Target, a phosphopantetheine-binding protein from Pseudomonadota (the sequence may be one domain of it): METLELLQEFIKRRVPNPPENVTLESKLEEVGVDSLTLLDLMFDMEDKFGVRMPDDLPRPETVGELIEIFEKLKPADAAIPNE

Starting binder, an antibody Fv, with VH and VL each numbered sequentially: VH: EVQLQQSGPELVQPGASVKISCKTSGYTLTRHPYHWVKQSHGKSLEWIGGINHGGRRSSYKQSFKDKATLTVDKSSSTAYMELNSLTSEDSAVYYCATHTLLYWGQGTLVTVSA VL: DILLTQSPAILSVSPGERVSFSCRASQSVSDDLHWFQQRINGSPRLLIEYASEPASGIPSRFSGSGSGTDFTLTINSVESEDIADYYCQQTETLPVTFGSGTKLEIK

Modelled complex:
């Protein structure tokens, strides 16, 4: 279960008229992820993986940057729960 | 078909606290963060903050950090907001909402009177 | 915080007329501007999201336009059930902020 796939599903469910092709290079604003949507996404990631993000992380600009932040925070050996 | 049911109106004294509930229904597999919004009489809507479904992380508008506390009871799918040290300025209708503020509860009137 | 200024405060029109609501942001919000309707004793109801996308179930007489700092909500032919307050909301920058509202009255 890949973090990119989770993000793609989140965008599909939350954003009206989502882009057909969301890649690591896609900019978050261009795929419809505004600040409120990003907050909810970060809330979901913290729930799913039991992690806590620092309050002052720089805002990511691309899908790839968001995934890098998440991958650094999730436990290396933890079992990945189903959604 | 997401529905949010809030607790009923509250009449409270200054200095007291109140805890408002928001129970979600109509969905089972997709869990969304909760948000809270204040609407004072004759004034616009004001975002208070949000909390994730698991209740482990909240984010507040700065002006509400010392006023509101958000919690969640996962087993009942119920979010809570506690308002402390109430004054007449806290008299308002309070809404819960989910899904990036798409779905809203019916509102809870809080009246702070002497 | 991003200030949203709605004008006018009150619109008074007859049934069947076209009406437009203005919302101006203090800085660009791109297209991250949404419109809500609130009837007397009701909760907010999403009408238009991302400036121009109608929410599910919204009558076709409602439309939205604009980007950046200037946004418009339009009702092509006002009906009596449209009596309500209308609010714009931006989600580009936290905290989420709302406009002061425009009250629609039907003569």
């Amino acid at each position: 279960m890949e973090t990119l796939e989770l993000l793609q599903e989140f965008i599909k469910r939350r954003v009206p008229n989502p882009p057909e092709n969301v890649t690591l290079e896609s900019k978050l604003e261009e795929v419809g992820v505004d600040s409120l949507t990003l907050l909810d996404l970060m809330f979901d990631m913290e729930d799913k993986f039991g992690v806590r993000m620092p309050d002052d992380l720089p805002r990511p600009e691309t899908v790839g940057e968001l995934i890098e932040i998440f991958e650094k925070l999730k436990p290396a050996d933890a079992a990945i729960p189903n959604e | 078909e997401v529905q949010l049911q809030q607790s009923g109106p509250e009449l409270v004294q200054p200095g007291a606290s109140v805890k408002i509930s928001c129970k979600t229904s109509g969905y089972t597999l997709t869990r969304h963060p909760y948000h809270w919004v204040k609407q004072s009489h004759g004034k616009s809507l004001e975002w208070i903050g949000g909390i994730n479904h698991g209740g482990r992380r909240s984010s507040y508008k700065q002006s509400f950090k010392d006023k509101a506390t958000l919690t969640v009871d996962k087993s009942s799918s119920t979010a809570y907001m506690e308002l402390n040290s109430l004054t007449s300025e806290d008299s308002a209708v309070y809404y819960c909402a989910t899904h990036t503020l798409l779905y809203w509860g019916q509102g809870t009137l809080v009246t702070v009177s002497a | 915080d991003i200030l949203l200024t709605q004008s006018p405060a009150i619109l008074s029109v007859s049934p069947g007329e076209r009406v437009s609501f203005s919302c101006r942001a203090s800085q660009s919000v791109s297209d991250d501007l949404h419109w809500f309707q609130q009837r007397i004793n009701g909760s907010p109801r999403l009408l238009i999201e991302y400036a121009s996308e109608p929410a599910s179930g919204i009558p076709s007489r409602f439309s939205g336009s604009g980007s950046g700092t200037d946004f418009t909500l339009t009702i092509n032919s006002v009906e009596s059930e449209d009596i309500a307050d209308y609010y714009c909301q931006q989600t580009e920058t936290l905290p989420v902020t709302f406009g002061s509202g425009t009250k629609l009255e039907i003569k």

Every structure and every binding outcome below is computed; no laboratory affinity measurement supports any of them.

## Variant 1: CDR-H2, CDR-L2 and CDR-L3

Q: The starting design is the first running best. Is the variant with VH N52D, VH S58I, VL E53V and VL L94M predicted to bind the target more strongly?

A: No, it appears to bind more weakly, so the starting design remains the running best. In CDR-H2, N52 rests against target F43 and D47 and hydrogen-bonds to D47. D52 still touches F43 but puts a negative charge beside the negative D47, which probably repels it. The backbone hydrogen bonds from VH H53 and G54 to D47 also disappear, although VH R31 gains a salt bridge with D47. In CDR-L2, E53 gives up its hydrogen bond to target N17, and V53 leans on P16 instead. I58 only grazes F43, as S58 does, and M94 keeps S35 but trades L39 for L36. With four mutations together, the loss can't be pinned on one.

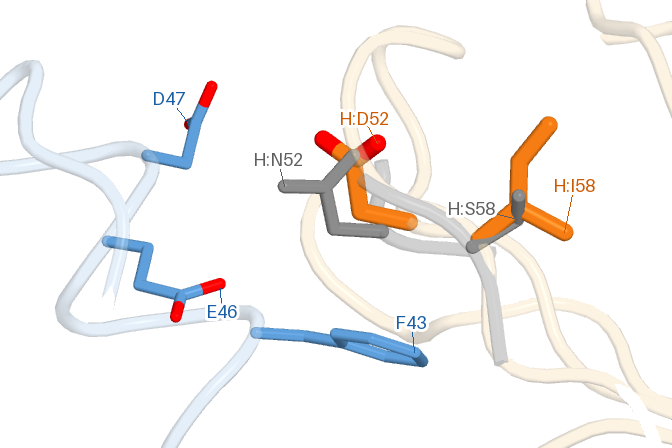
VH N52D and S58I near target F43, E46 and D47, with the old side chains gray, the new ones orange and the target's residues blue. Each close-up shows one of several predicted models, with close polar atoms joined by dashes; only those that persist from model to model count as bonds in the text.

## Variant 2: CDR-H2 and CDR-L1

Q: Would the binder bind better or worse after VH N52S and VL S30T?

A: Better, by prediction, and both mutations carry forward into the running best. S52 is smaller than N52, yet it keeps the hydrogen bond to target D47 and the contact with F43. In CDR-L1, S30 has no lasting contact with the target, while T30 just reaches E29. A compact, uncharged polar side chain plausibly suits the space beside D47, but the pair is tested together and the contacts hardly account for the gain.

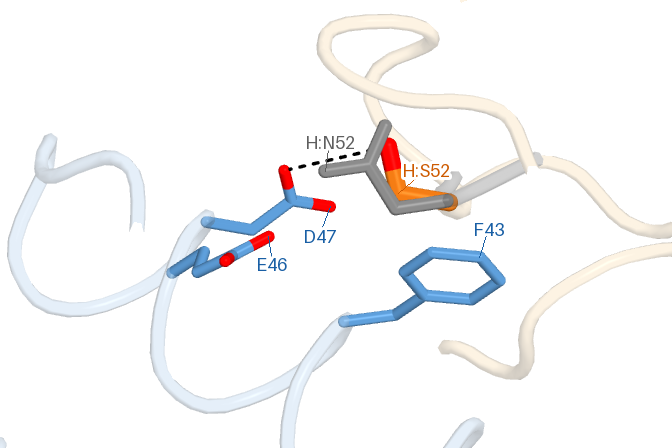
VH N52S near target F43, E46 and D47.

## Variant 3: CDR-L1 and CDR-L2

Q: What is the expected affinity change for the variant with VL D32F and VL E53Q?

A: None to speak of, so neither mutation is carried forward. In CDR-L1, D32 sits against target D34, two negative charges close together. F32 removes that clash of charge and spreads over E29, G32 and D34. In CDR-L2, Q53 keeps the hydrogen bond to N17 that E53 makes. VL E92 also gains a backbone hydrogen bond to R59, but VL Y50 loses its hydrogen bond to D34. Gains and losses may roughly cancel.

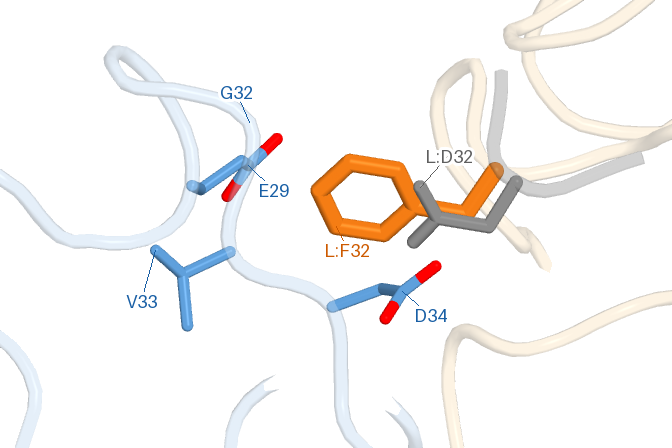
VL D32F near target E29, G32, V33 and D34.

## Variant 4: CDR-H2 and VL framework

Q: What are VH S52M and VL E49I likely to do to binding?

A: Likely diminish it, and by a large margin; the running best is unchanged. In the running best, S52 touches target F43 and hydrogen-bonds to D47, while E49, a framework residue, rests against P16. With M52 and I49, the model gives no trustworthy placement of the binder, so there are no new contacts to read. Both mutations swap a polar side chain for a greasy one, and M52 is also much bulkier than S52, which may suit a spot beside an acidic residue poorly. The two are not separated here.

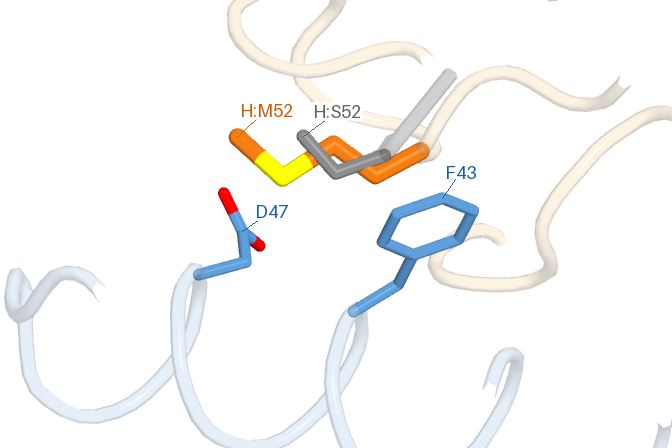
VH S52M near target F43 and D47.

## Variant 5: both chains, four positions

Q: Is the combination of VH H32A, VH G50D, VL Y50M and VL L94F harmful or helpful to the complex with the target?

A: Harmful, and strongly so in the prediction; none of the four is kept. The binder settles in a different pose. In CDR-H1, H32 loses its hydrogen bond to target R14, and A32 lies against F43. In CDR-H2, D50 forms a salt bridge with R52, where G50 only brushes F43. In CDR-L2, Y50 contacts P16, G32 and D34, but M50 has no lasting contact. In CDR-L3, L94 lies on S35 and L39, whereas F94 just reaches R52. One new salt bridge probably can't repay so many lost contacts, but no single mutation can be blamed.

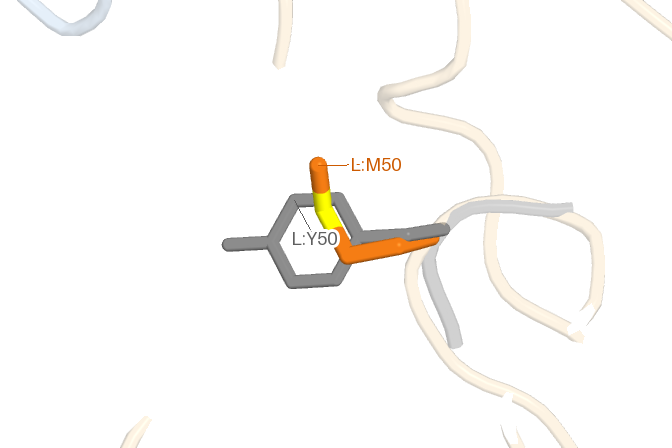
VL Y50M, with the old binder laid onto the new pose and no target residue close enough to be drawn.

## Variant 6: CDR-H2

Q: Is the VH S52A variant predicted to bind the target more strongly?

A: No, it appears comparable, and S52 stays in the running best. A52 still sits against target F43 but can't make the side-chain hydrogen bond to D47. Because this mutation is tested alone, it suggests that the hydrogen bond adds little to predicted binding here, and that a small side chain is enough.

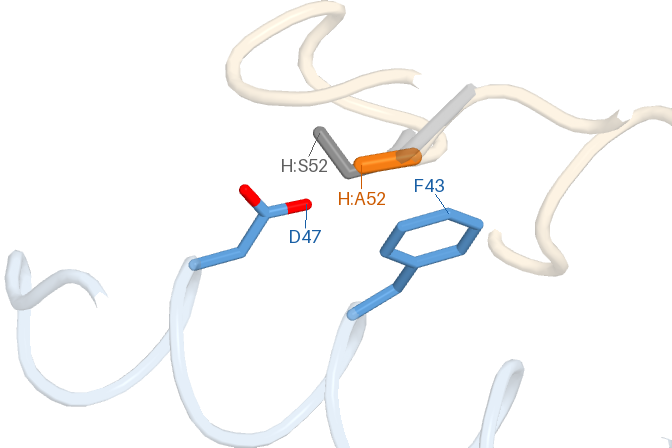
VH S52A near target F43 and D47.

## Variant 7: CDR-H2 and CDR-L2

Q: Would the binder bind better or worse after VH G50L and VL E53Y?

A: Worse, by prediction, so the running best keeps G50 and E53. L50 actually gains contact, lying on target L39 and F43 where G50 merely brushes F43. Y53 loses the hydrogen bond of E53 to N17 and only skims P16 and N17. VH T100 picks up contacts with R14, and VH H32 reaches F10, but VH H35 no longer rests against D40. The added bulk of L50 may disturb its surroundings, though E53Y could be equally responsible.

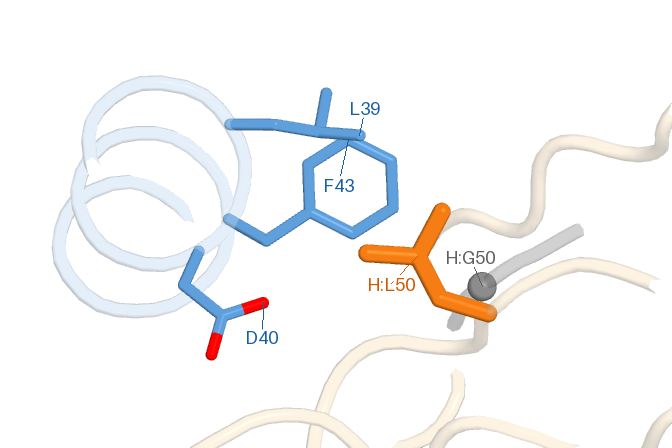
VH G50L near target L39, D40 and F43.

## Variant 8: CDR-L2

Q: What is the expected affinity change for the VL Y50R variant?

A: None to speak of, and Y50 stays in the running best. On the contacts alone this is surprising: Y50 rests on target P16 and D34 and hydrogen-bonds to D34 and to the backbone of G32, while R50 only grazes P16 and G32. The listed contacts don't explain the even result. One possibility is that a positive charge is at home near the acidic D34 and makes up for what the aromatic ring provides.

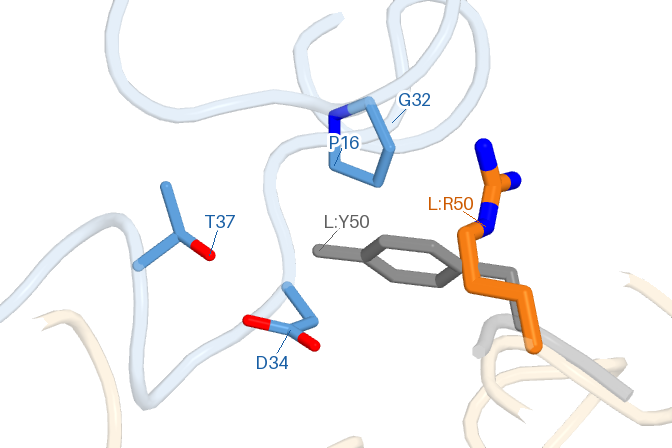
VL Y50R near target P16, G32, D34 and T37.

## Variant 9: CDR-H1, CDR-H2 and CDR-L3

Q: What are VH R31G, VH G50L, VH R57H and VL T93N likely to do to binding?

A: Likely diminish it, by a large margin, so none is carried forward. The striking change is in CDR-H2, where R57 lies on target F43, forms salt bridges with E46 and D55 and hydrogen-bonds to the backbone of M53. H57 is shorter and carries much less positive charge, so it is probably a poor substitute between two acids. R31 and T93 have only glancing contacts to lose. The model offers no dependable placement for this variant, and the four mutations can't be ranked against one another.

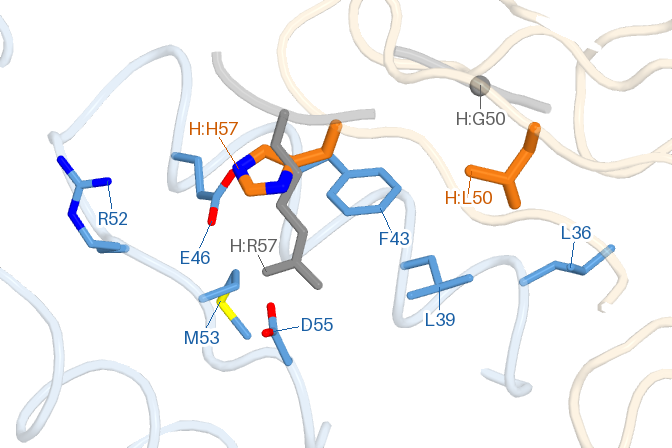
VH R57H and G50L near target L36, L39, F43, E46, R52, M53 and D55.

## Variant 10: CDR-H3 and CDR-L1

Q: Are VH T100I and VL T30S harmful or helpful to the complex with the target?

A: Harmful, by prediction, and the running best keeps T100 and T30. T100 touches target L36 and D40. I100 holds on to L36 and adds R14 and T37, but moves off D40. S30 only skims E29, just as T30 does. The greasy, branched I100 may suit a site beside charged residues less well, but the mutations come as a pair and the contacts give no clear verdict.

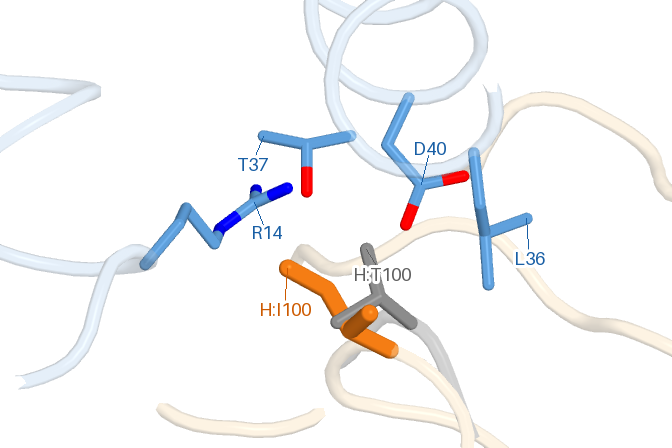
VH T100I near target R14, L36, T37 and D40.

## Variant 11: CDR-L2 and CDR-L3

Q: Is the variant with VL Y50N and VL T91Y predicted to bind the target more strongly?

A: No, it appears to bind far more weakly, and both mutations are dropped. T91 is well used in the running best: it hydrogen-bonds to target D34, pairs backbone to backbone with S35 and rests against L36. Y91 is much larger and may not fit that close arrangement. N50 also gives up the ring that Y50 lays on P16 and D34. The computed placement is too uncertain to show new contacts or to divide the blame.

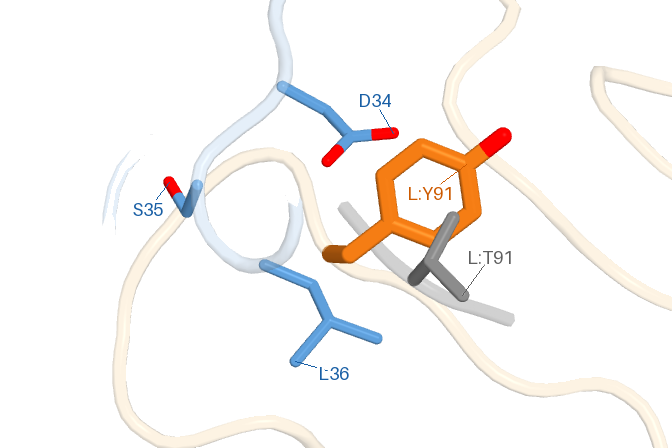
VL T91Y near target D34, S35 and L36.

## Variant 12: CDR-H2, CDR-H3 and CDR-L1

Q: Would the binder bind better or worse after VH G54S, VH S58T, VH T100G and VL D32F?

A: Better, by prediction, and all four mutations join the running best. S54 keeps the backbone hydrogen bond of G54 to target D47 and adds one from its side chain. T58 only grazes F43, as S58 does. G100 gives up the contacts of T100 with L36 and D40 but makes a backbone hydrogen bond to D40. F32 replaces a negative charge near D34 with an aromatic ring over E29, G32 and D34. There are costs: VH H32 loses its contacts with R14, and VL Y50 loses its hydrogen bond to D34. Easing the charge repulsion and adding polar contact with D47 may both help, but the shares are unknown.

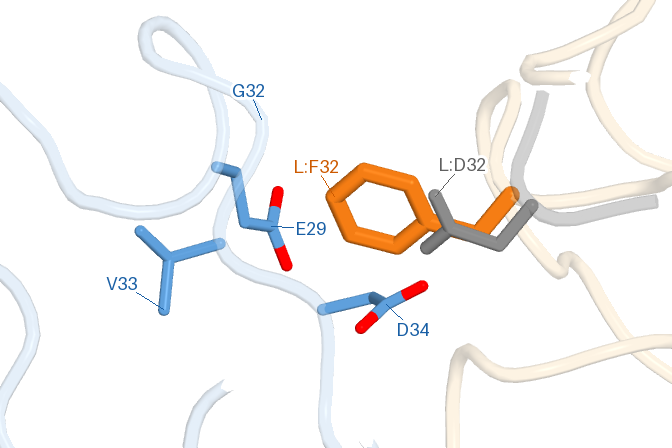
VL D32F near target E29, G32, V33 and D34.

## Variant 13: CDR-H1

Q: What is the expected affinity change for the VH H32E variant?

A: An increase, and E32 is carried forward. H32 just brushes target R13 in the running best, whereas E32 forms a salt bridge with it. Opposite charges meeting is the likely reason, and no other mutation shares the credit. VH H99 also comes to rest on R14, while VH T30 loses its hydrogen bond to R13.

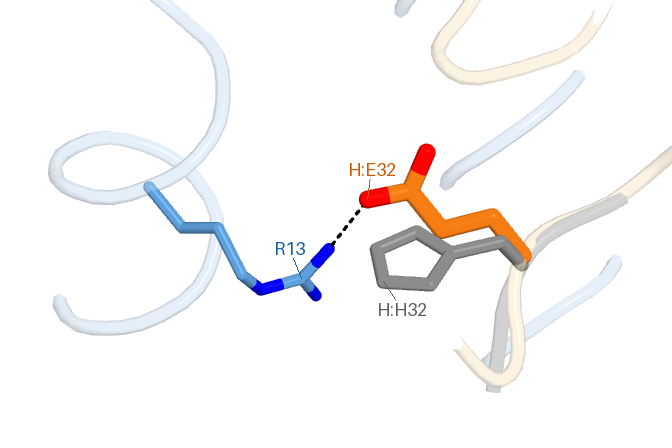
VH H32E near target R13.

## Variant 14: CDR-H2 and CDR-L2

Q: What are VH S52I and VL Y50L likely to do to binding?

A: Likely diminish it, by a large margin, so S52 and Y50 stay in the running best. I52 lies on target F43 and D47, more contact than S52 has. L50 keeps P16 but loses G32, including the hydrogen bond of Y50 to its backbone. Backbone hydrogen bonds from VH S54 to D47 and from VH G100 to D40 vanish too, despite new salt bridges from VH R31 to D47 and VH E32 to R14. The larger I52 may push the neighboring loop away from D47, but Y50L could contribute as much.

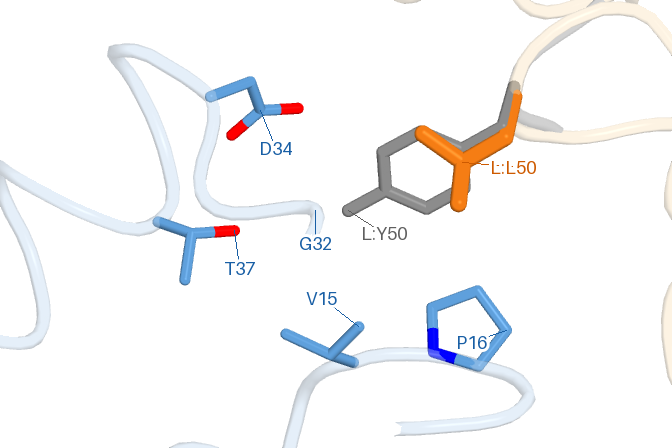
VL Y50L near target V15, P16, G32, D34 and T37.

## Variant 15: CDR-H1 and CDR-H2

Q: Are VH H35Y and VH S54Y harmful or helpful to the complex with the target?

A: Harmful, strongly so in the prediction, and neither is kept. Y35 retains the hydrogen bond of H35 to target D40 and touches more of the target: L36, L39, D40 and F43. Y54 rests on D47 but loses both hydrogen bonds that S54 makes to it, and VH G100 loses its backbone hydrogen bond to D40. Two bulky rings may be too much for a closely fitted surface, though which one matters more is unresolved.

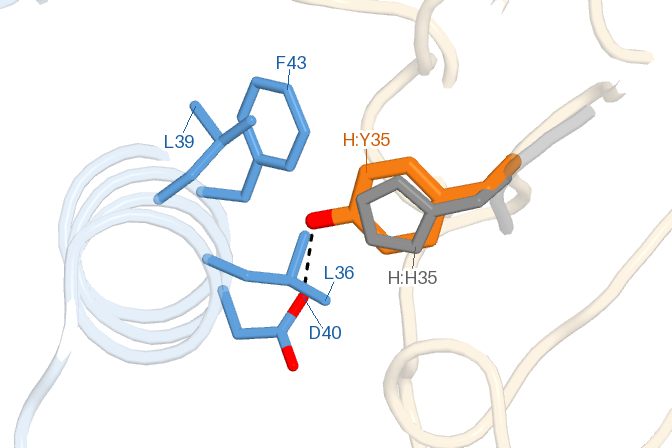
VH H35Y near target L36, L39, D40 and F43.

## Variant 16: CDR-H1, CDR-H2, CDR-H3 and CDR-L3

Q: Is the variant with VH E32Y, VH T58S, VH H99D and VL T93D predicted to bind the target more strongly?

A: No, it appears comparable, and the running best stays as it is. Y32 trades the salt bridge of E32 with target R13 for a hydrogen bond and surface contact. D99 leaves R14, where H99 rests, and forms its own salt bridge with R13. The negative charge facing R13 thus moves from one loop to another, which may be why little changes. S58 and D93 make only glancing contacts.

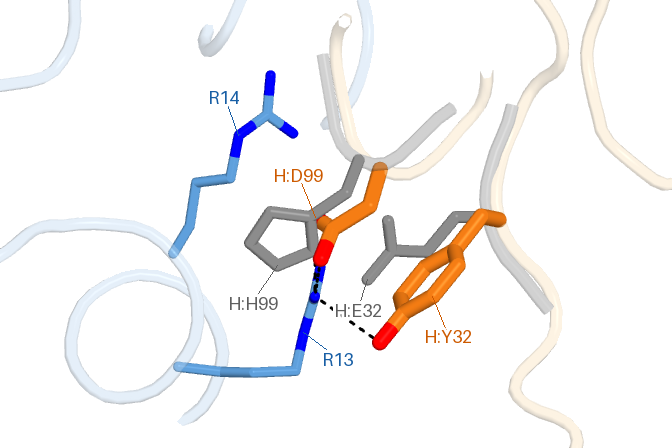
VH H99D and E32Y near target R13 and R14.

## Variant 17: CDR-H2

Q: Would the binder bind better or worse after VH T58I?

A: Neither; it should be similar, and T58 stays. Both T58 and I58 only skim target F43, so exchanging a polar side chain for a greasy one probably has little to act on. VH T30 gains contact with R13, without a visible benefit.

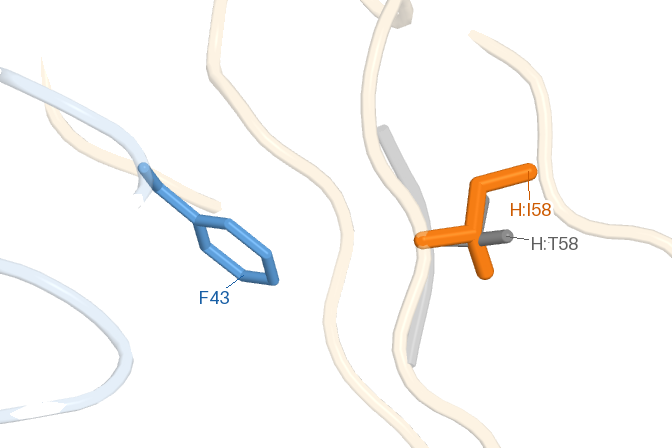
VH T58I near target F43.

## The final design

Q: Which design is the overall best?

A: It is the running best that gains VH H32E, and it is predicted to bind far more strongly than the start. It carries VH H32E, N52S, G54S, S58T and T100G, with VL S30T and D32F.

Final binder, VH and VL: VH: EVQLQQSGPELVQPGASVKISCKTSGYTLTREPYHWVKQSHGKSLEWIGGISHSGRRTSYKQSFKDKATLTVDKSSSTAYMELNSLTSEDSAVYYCATHGLLYWGQGTLVTVSA VL: DILLTQSPAILSVSPGERVSFSCRASQSVTDFLHWFQQRINGSPRLLIEYASEPASGIPSRFSGSGSGTDFTLTINSVESEDIADYYCQQTETLPVTFGSGTKLEIK

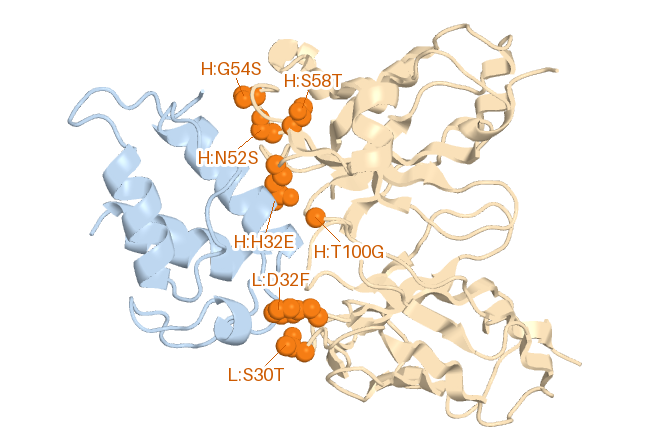
The whole final complex, with the target pale blue, the binder pale orange and the side chains that differ from the start as orange spheres.

## What this target wants

Q: Which positions carry the interface, and what does each need?

A: The predictions favor matching charge. VH 32 does best with an acid facing target R13, the clearest lesson because H32E is tested alone. VH R57 sits between the acids E46 and D55, and the one variant that replaces it fares far worse, though in company. At VL 32, an aromatic F avoids the repulsion D32 meets near D34; it is neutral in one combination and part of a gain in another.

Small residues are favored where VH meets D40, F43 and D47. At VH 52, S and A are predicted to be equivalent. G at 50, S at 54 and G at 100 all belong to the best design. VH H35 bonds to D40 and is worth keeping.

On VL, T91 holds D34, S35 and L36, and L94 rests on S35 and L39. Position 53 favors a polar side chain, E or Q, that reaches N17. Position 50 accepts Y or, tested alone, R.

Q: What is best avoided?

A: The predictions count against an acid at VH 52 beside D47, bulky greasy residues at VH 52, and L or D at VH 50. They also count against Y at VH 35 or 54, Y at VL 91, and M, N or L at VL 50. All of these come from combined variants, so each is a caution, not a proven fault. VH 58 matters little: it only grazes F43, and T58I alone changes almost nothing. More contact isn't always better, since several weaker variants touch more of the target at the mutated position.